The target is shikimate kinase from Chlorobiales.

Target sequence: MKHHSLIFLTGFSGSGKSTIGPLLANSLGFEFIDLDREIELTAGKSINRIFAEDGEAAFRSLELRTLEKIGQQERMVVSLGGGVLENDRCFELIRSHGTLIYLKSSPEILTLRLQHKTDRPLLKGPDGRKLTREEIQQRIAELLKKREPRYLKADLVLFTDSKKIGASVEELTRKIERHIRRASKNNTNEK

Starting binder: MSELYRRARRRLWRRLGRAIDRNDKEGFYEILEEARELVEKFGNNEEFKKLRRQLVELVERQL

This is the structural model for those sequences.
């Protein structure tokens, strides 16, 4: 059953999830959870170490189990990892249990936010050389083309290129509160 | 008290949102001080501790 007060945030790296998430949760009076942090707490080690020591299949199994527990919650904002919706079972769980919000940024803006992050495999060529800004933007555009069809199935899409974060959170808070009121079986005709 | 706490919490987080939009670093320090006062005024329970921790983490990310 879909919980109207269970909110999932998705979007590409650099879209503002880690800033908008806590602001939104606290503006609603909800809890905030970062899914990747919850996975790390459960495993007792970083995601990088989970991959290196236990493998991708172990990470994906833990990711799904963690989402299954979160799917039983309410009054919560959950920030999702960038690739989580590519897993069919995770996608189905998220769509059936909560409200999905896509924080959309253009490849141009994502490139500006990400181009100086030297520790990202996305920003390196096959030979380890630094990619040009144009090459980074093309890679981001290609990844978005692959991922965005599922992002666009979100219940709400917020375009974040030119919007201020605080103003965006205020808008989302009003929309979510209205959505929750309309979905409530205890909604009354208050005049 | 619960109503007073909710009003103070929303005001504090709205101020943080505006400080982020304006890149107001002095505002970040003022918000952290107000968060400390809020915890002192409404008691020292686990909900207030979680709130303060989330706020501090977010403010430090902006600095």
């Amino acid at each position: 059953m879909k919980h109207h007060s269970l909110i999932f945030l998705t979007g590409f790296s650099g879209s503002g999830k880690s800033t908008i998430g806590p602001l939104l949760a606290n503006s609603l009076g909800f809890e905030f959870i970062d899914l990747d942090r919850e996975i790390e707490l459960t495993a007792g080690k970083s995601i990088n170490r989970i991959f290196a020591e236990d493998g991708e299949a172990a990470f994906r199994s833990l990711e799904l189990r963690t989402l299954e527990k979160i799917g039983q919650q309410e009054r919560m904002v959950v920030s999702l990892g960038g690739g989580v919706l590519e897993n069919d079972r995770c996608f189905e769980l998220i769509r059936s249990h909560g409200t999905l919000i896509y924080l959309k940024s253009s490849p141009e803006i994502l490139t500006l936010r990400l181009q100086h992050k030297t520790d990202r495999p996305l920003l390196k060529g096959p030979d380890g050389r630094k990619l040009t800004r144009e090459e980074i933007q093309q890679r981001i555009a290609e990844l978005l083309k692959k991922r965005e069809p599922r992002y666009l199935k979100a219940d709400l899409v917020l375009f974040t290129d030119s919007k201020k974060i605080g103003a965006s959170v205020e808008e989302l808070t009003r929309k979510i509160e209205r959505h929750i009121r309309r979905a409530s079986k205890n909604n009354t005709n208050e005049k | 008290m619960s109503e007073l706490y909710r009003r103070a919490r929303r005001r504090l987080w709205r101020r943080l949102g505006r400080a982020i939009d304006r890149n107001d670093k002095e505002g970040f320090y003022e918000i952290l001080e107000e968060a400390r006062e809020l915890v002192e005024k409404f008691g020292n329970n686990e909900e207030f501790k979680k709130l303060r921790r989330q706020l501090v983490e977010l403010v430090e990310r902006q600095l």

All structures and binding effects described here are inferred by computation, not measured.

The first mutant changes the binder's arginine 9 to alanine and aspartate 21 to glutamate. The predicted verdict is reduced binding. Asp21, on helix 1, hydrogen bonds to the target backbone at Ile165, Gly166 and Ala167, while the longer glutamate keeps only the bond to Gly166. That suggests a site suited to a short carboxylate, though the loss of Arg9, which grazes the target, may also count.

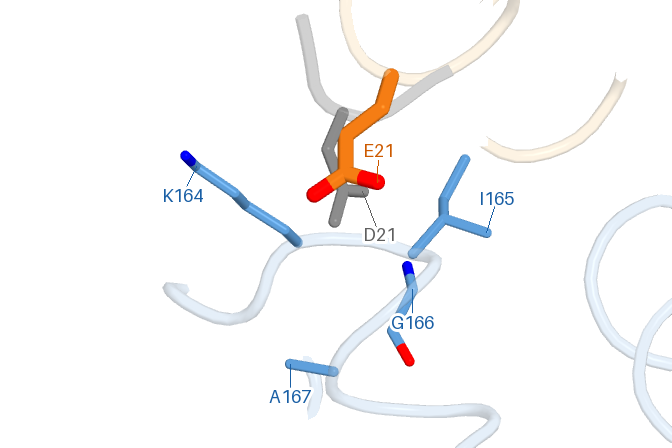
Aspartate 21 to glutamate beside target Lys164 to Ala167, with the old side chain gray, the new one orange and target residues blue. Dashes in these pictures mark polar contacts in a single prediction; the text counts only contacts that most of the models share.

For the mutant with serine 2 to tyrosine and glycine 17 to leucine, predicted affinity improves. Gly17 only skims the target, whereas leucine reaches out from helix 1 to the target's Gly166, Val169 and Glu170. The pose shifts, and binder Trp13 gains a hydrogen bond to target Ser27. Position 2 makes no stable contact either way, so filling the space at 17 is the likelier cause. This becomes the incumbent.

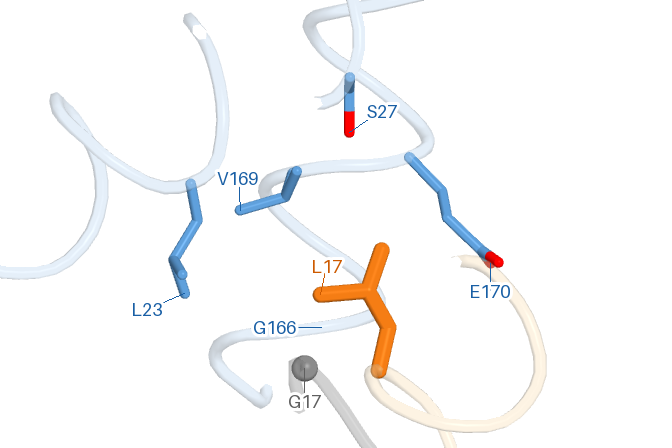
Glycine 17 to leucine, with target Leu23, Gly166, Val169 and Glu170.

Arginine 10 to isoleucine, applied to this incumbent, yields a looser binder in the prediction. Neither side chain holds on to the target in this pose, and binder Leu17 even gains contact with target Leu23, so the contacts do not explain the decline.

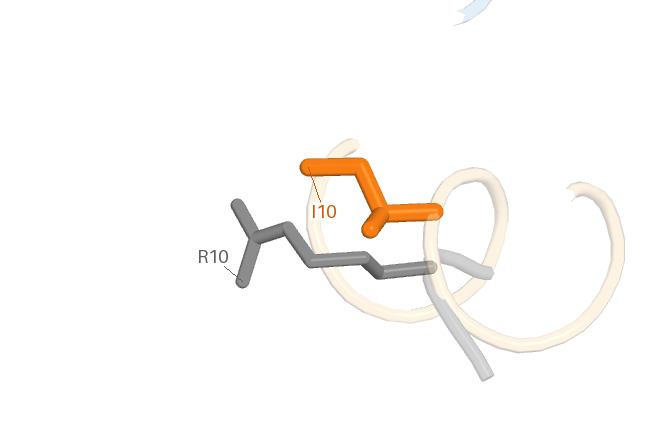
Arginine 10 to isoleucine, with no target residue near enough to draw.

Here tryptophan 13 to phenylalanine, with lysine 25 to alanine, sharply lowers predicted binding. Trp13 lies across the target's Leu23, Asn26 and Ser27, hydrogen bonding to the serine. The smaller ring has no donor and keeps only Asn26, and the binder shifts, losing helix 3 contacts through Leu51 and Leu58. Position 25, on helix 2, has no lasting contact, which points toward the ring without isolating it.

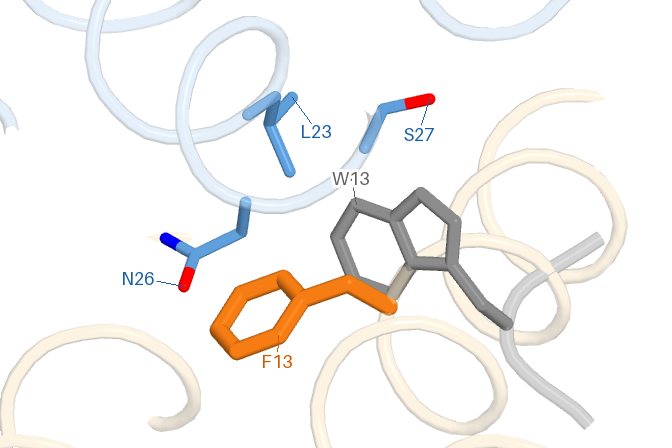
Tryptophan 13 to phenylalanine, with target Leu23, Asn26 and Ser27.

The computed verdict on arginine 9 to serine plus tryptophan 13 to serine is essentially unchanged binding. Ser13 gives up the indole's contacts but hydrogen bonds to target Asn26, which Ser9 brushes. In the shifted pose, binder Arg10 forms a salt bridge with target Glu177, and binder Leu17 and Ile20 settle against target Leu23. These gains may offset the losses, so the tryptophan is not indispensable in every setting. The incumbent stays.

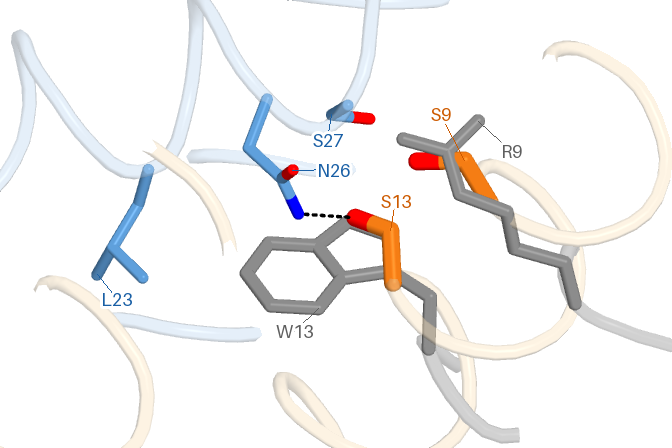
Tryptophan 13 to serine and arginine 9 to serine, with target Leu23, Asn26 and Ser27.

For the mutant with isoleucine 20 to leucine and leucine 58 to phenylalanine, modelled affinity improves. Leu20 reaches the target's Ile165, where isoleucine had no stable contact. On helix 3, Phe58 rests against target Leu23, whereas leucine lay against Thr19. The pose moves again, and binder Arg9 now hydrogen bonds to target Asn26 and the Phe30 backbone. Both swaps pair hydrophobic side chains with hydrophobic partners, and neither can take sole credit. Both carry forward in the new incumbent.

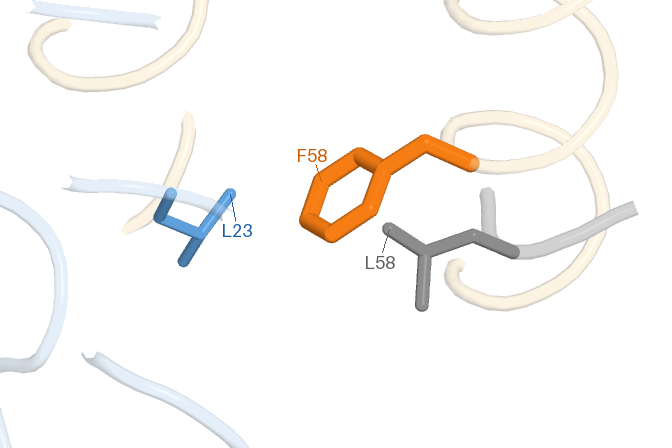
Leucine 58 to phenylalanine beside target Leu23, with the old binder laid onto the new pose.

Leucine 17 to phenylalanine and leucine 20 to arginine, applied together, yield a far looser predicted binder, one that cannot be placed reliably. The two leucines cover the target's Leu23, Ile165, Gly166 and Val169. A rigid ring may crowd that patch, and a charged group is probably a poor partner for Ile165.

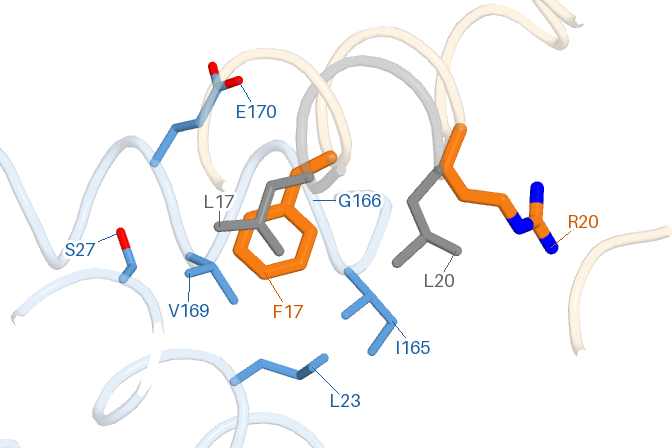
Leucine 17 to phenylalanine and leucine 20 to arginine, with target Leu23, Ile165, Gly166 and Val169.

Here arginine 10 to isoleucine, now made on the current incumbent, raises predicted binding. Position 10 has come to lie against the target's Leu28 and Gly29. Isoleucine keeps those contacts, and binder Arg14 gains a hydrogen bond to target Ser27. The same swap hurt when this position had no partner, so a compact hydrophobe seems to pay only once the pose gives it a surface to cover. This mutant takes over as incumbent.

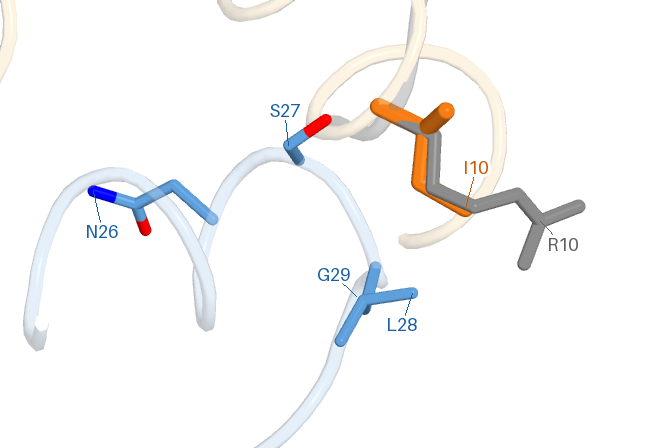
Arginine 10 to isoleucine, with target Ser27, Leu28 and Gly29.

The predicted verdict on leucine 32 to valine is much the same binding. Neither side chain engages the target from this spot on helix 2, so the interface has little reason to respond. Leucine stays.

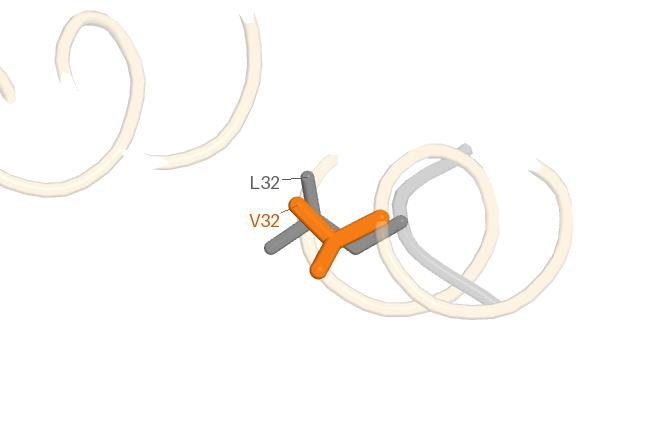
Leucine 32 to valine, with no target residue within drawing range.

For the mutant with arginine 9 to isoleucine and aspartate 21 to leucine, computed affinity declines steeply, and no trustworthy pose emerges. In the incumbent, Arg9 hydrogen bonds to target Asn26 and the Phe30 backbone, and Asp21 to the backbone of target Gly166 and Ala167. Hydrocarbon side chains can do neither job, so helix 1 presumably loses its polar anchoring at both sites.

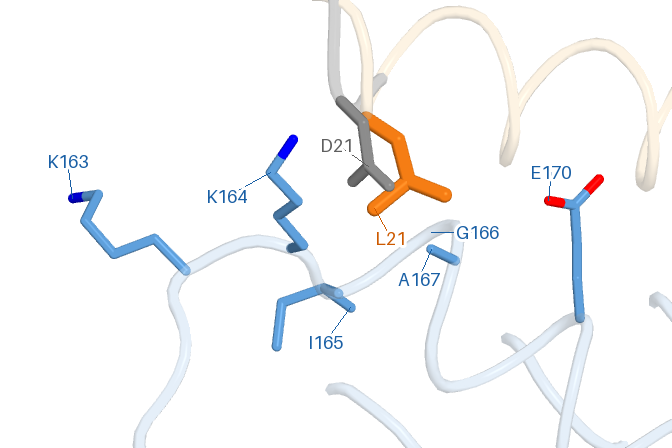
Aspartate 21 to leucine near target Lys164 to Ala167, with the mutant laid onto the earlier design's pose.

Arginine 14 to glutamate, applied alone, yields a much looser binder in the model. Arg14 hydrogen bonds to both the side chain and backbone of target Ser27 and forms a salt bridge with target Glu177. Glutamate merely grazes the target's Ser27 and Glu170. Reversing the charge removes those bonds and probably adds repulsion from the acidic target helix.

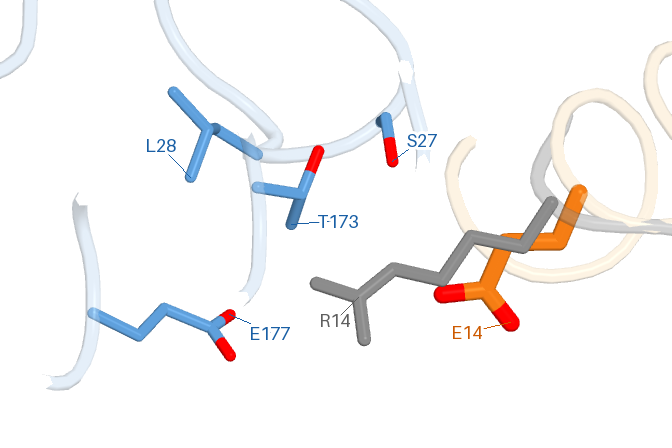
Arginine 14 to glutamate, with target Ser27, Thr173 and Glu177.

Here arginine 9 to lysine, with aspartate 21 to alanine, greatly lowers predicted binding. Lys9 still touches target Asn26, and Ala21 target Gly166 and Ala167, but the hydrogen bonds from both positions vanish. Binder Leu20 also leaves target Ile165. Keeping the charge at 9 and mere proximity at 21 appears not to be enough.

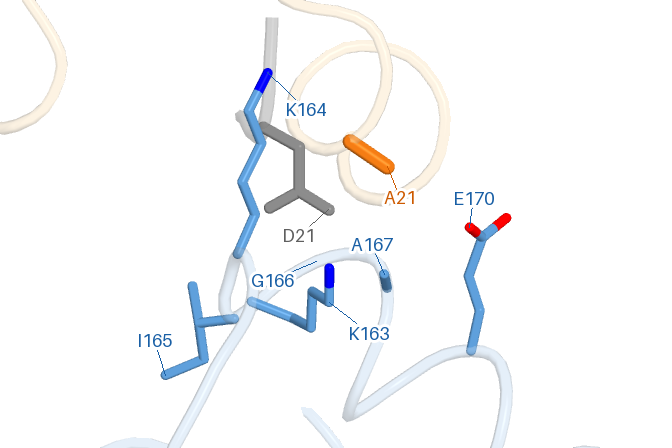
Aspartate 21 to alanine, with target Lys164, Gly166 and Ala167.

The modelled verdict on arginine 9 to alanine plus arginine 14 to tyrosine is greatly reduced binding. Ala9 lets go of the target, and Tyr14 leans on target Glu170 in place of the bonds to Ser27 and Glu177. The pose shifts, taking binder Ile10 off target Leu28 and Gly29. The arginines' polar contacts may be what holds that hydrophobe in register.

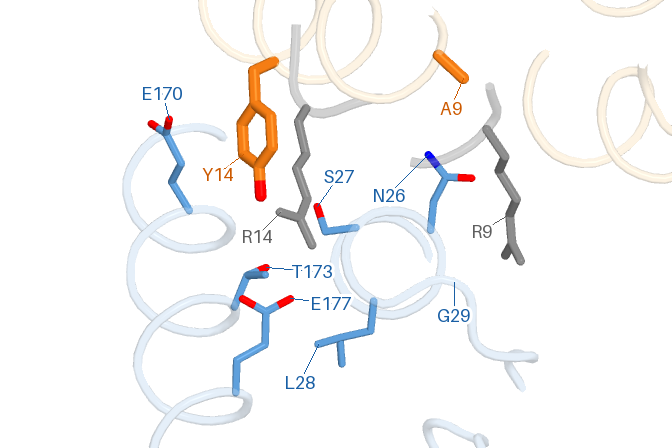
Arginine 14 to tyrosine and arginine 9 to alanine, with target Asn26, Ser27, Glu170 and Glu177.

For the mutant with tryptophan 13 to serine and phenylalanine 58 to methionine, predicted affinity declines heavily. Both rings lie against target Leu23. Met58 still reaches it, but Ser13 touches only Asn26. Serine was tolerated earlier, alongside a new pose and new contacts. No such compensation appears now, and losing both rings probably leaves Leu23 poorly covered.

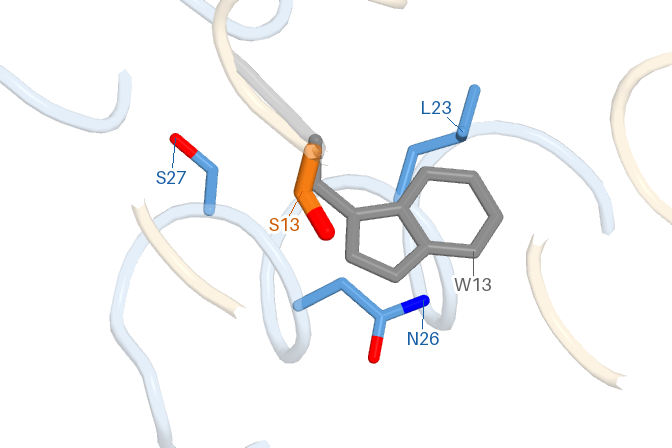
Tryptophan 13 to serine, with target Leu23, Asn26 and Ser27.

Leucine 17 to tyrosine and leucine 20 to arginine, applied to the incumbent, yield a far looser predicted binder with no dependable placement. Again a ring and a charge replace the leucines facing the target's Leu23, Ile165 and Val169. Since Arg20 accompanies both aromatics tried at 17, it could account for both results by itself.

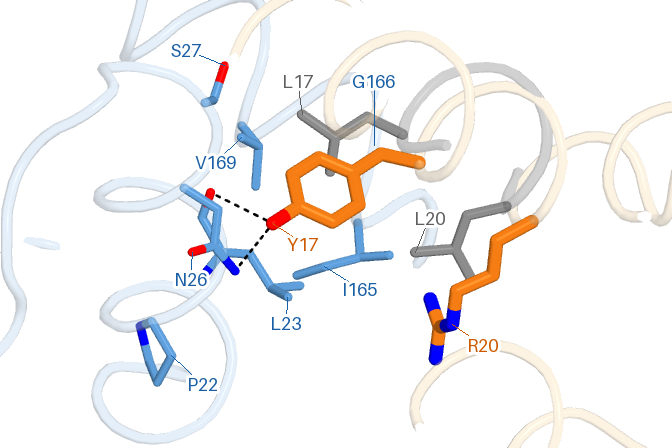
Leucine 17 to tyrosine and leucine 20 to arginine, with target Leu23, Ile165, Gly166 and Val169.

Here arginine 9 to glutamine keeps predicted binding about steady. The amide reproduces arginine's hydrogen bonds to target Asn26 and the Phe30 backbone, along with its contact with Gly29, and binder Lys50 picks up a salt bridge to target Glu31. Hydrogen bonding therefore seems to matter more than charge at this position. The incumbent keeps its arginine.

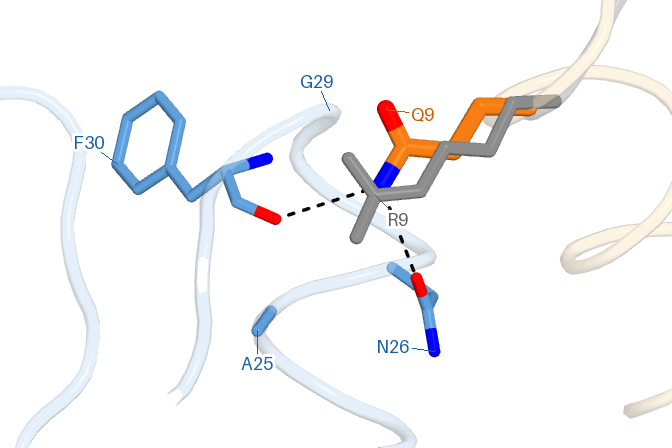
Arginine 9 to glutamine, with target Asn26, Gly29 and Phe30.

The computed verdict on phenylalanine 58 to tryptophan is reduced binding. The indole stays against target Leu23 and extends to Thr19, so lost contact is not the explanation. The larger ring may simply fit less comfortably.

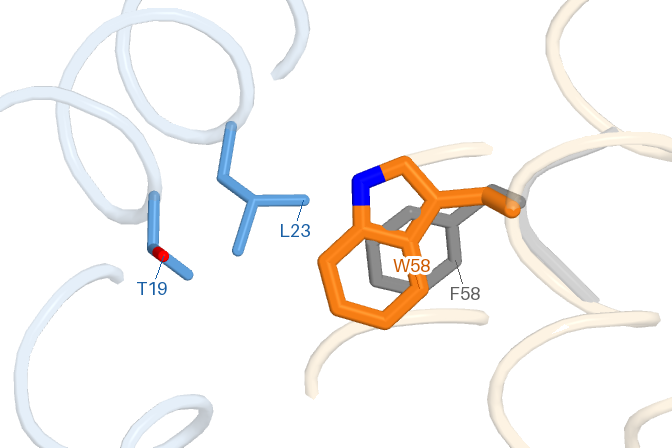
Phenylalanine 58 to tryptophan, with target Thr19 and Leu23.

For the mutant with leucine 17 to glycine and glutamate 26 to arginine, predicted affinity declines. Glycine loses target Val169 and scarcely reaches Leu23 and Gly166, while binder Ile10 parts from target Leu28. The binder's position 26, on helix 2, has no firm contact before or after, so the emptied space at 17 is the probable cause.

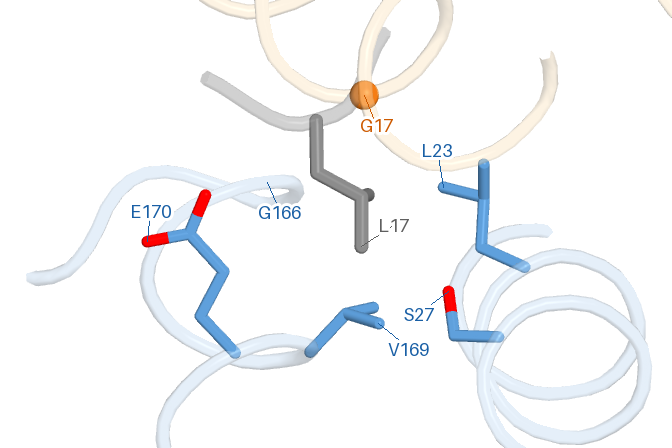
Leucine 17 to glycine, with target Leu23, Gly166 and Val169.

The best design overall is the standing incumbent, which carries Tyr2, Ile10, Leu17, Leu20 and Phe58. It is predicted to bind far better than the starting binder, with a confidently modelled interface.

Final binder: MYELYRRARIRLWRRLLRALDRNDKEGFYEILEEARELVEKFGNNEEFKKLRRQLVEFVERQL

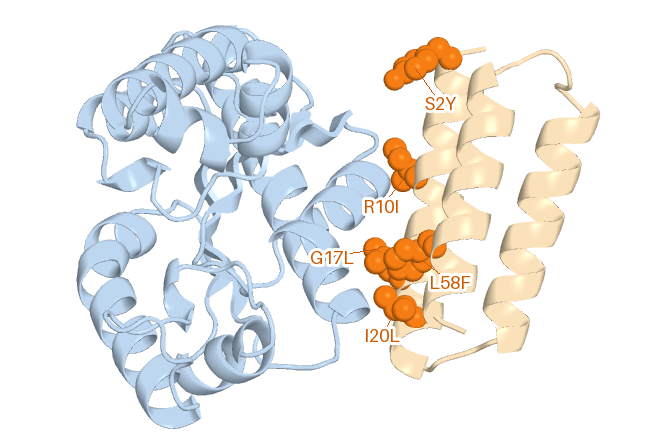
The final complex, with the target pale blue, the binder pale orange and the side chains that differ from the start as orange spheres.

Against this target, the predictions favor an interface carried by helix 1, with help from helix 3. Its hydrophobic center has Trp13, Leu17 and Phe58 around target Leu23, with Leu17 also reaching Val169 and Leu20 meeting Ile165. Ile10 helps provided the pose sets it against target Leu28 and Gly29. Around that center, the models prefer arginine or glutamine at 9 for the target's Asn26 and Phe30 backbone, arginine at 14 for Ser27 and Glu177, and aspartate at 21 for the backbone of Gly166 and Ala167.

They argue clearly against an acid at 14 and tryptophan at 58. From paired swaps, and so less surely, they also disfavor lengthening Asp21, stripping the hydrogen bonds from 9 and 21, leaving glycine at 17, combining a ring at 17 with arginine at 20, and shrinking Trp13 without compensating contacts.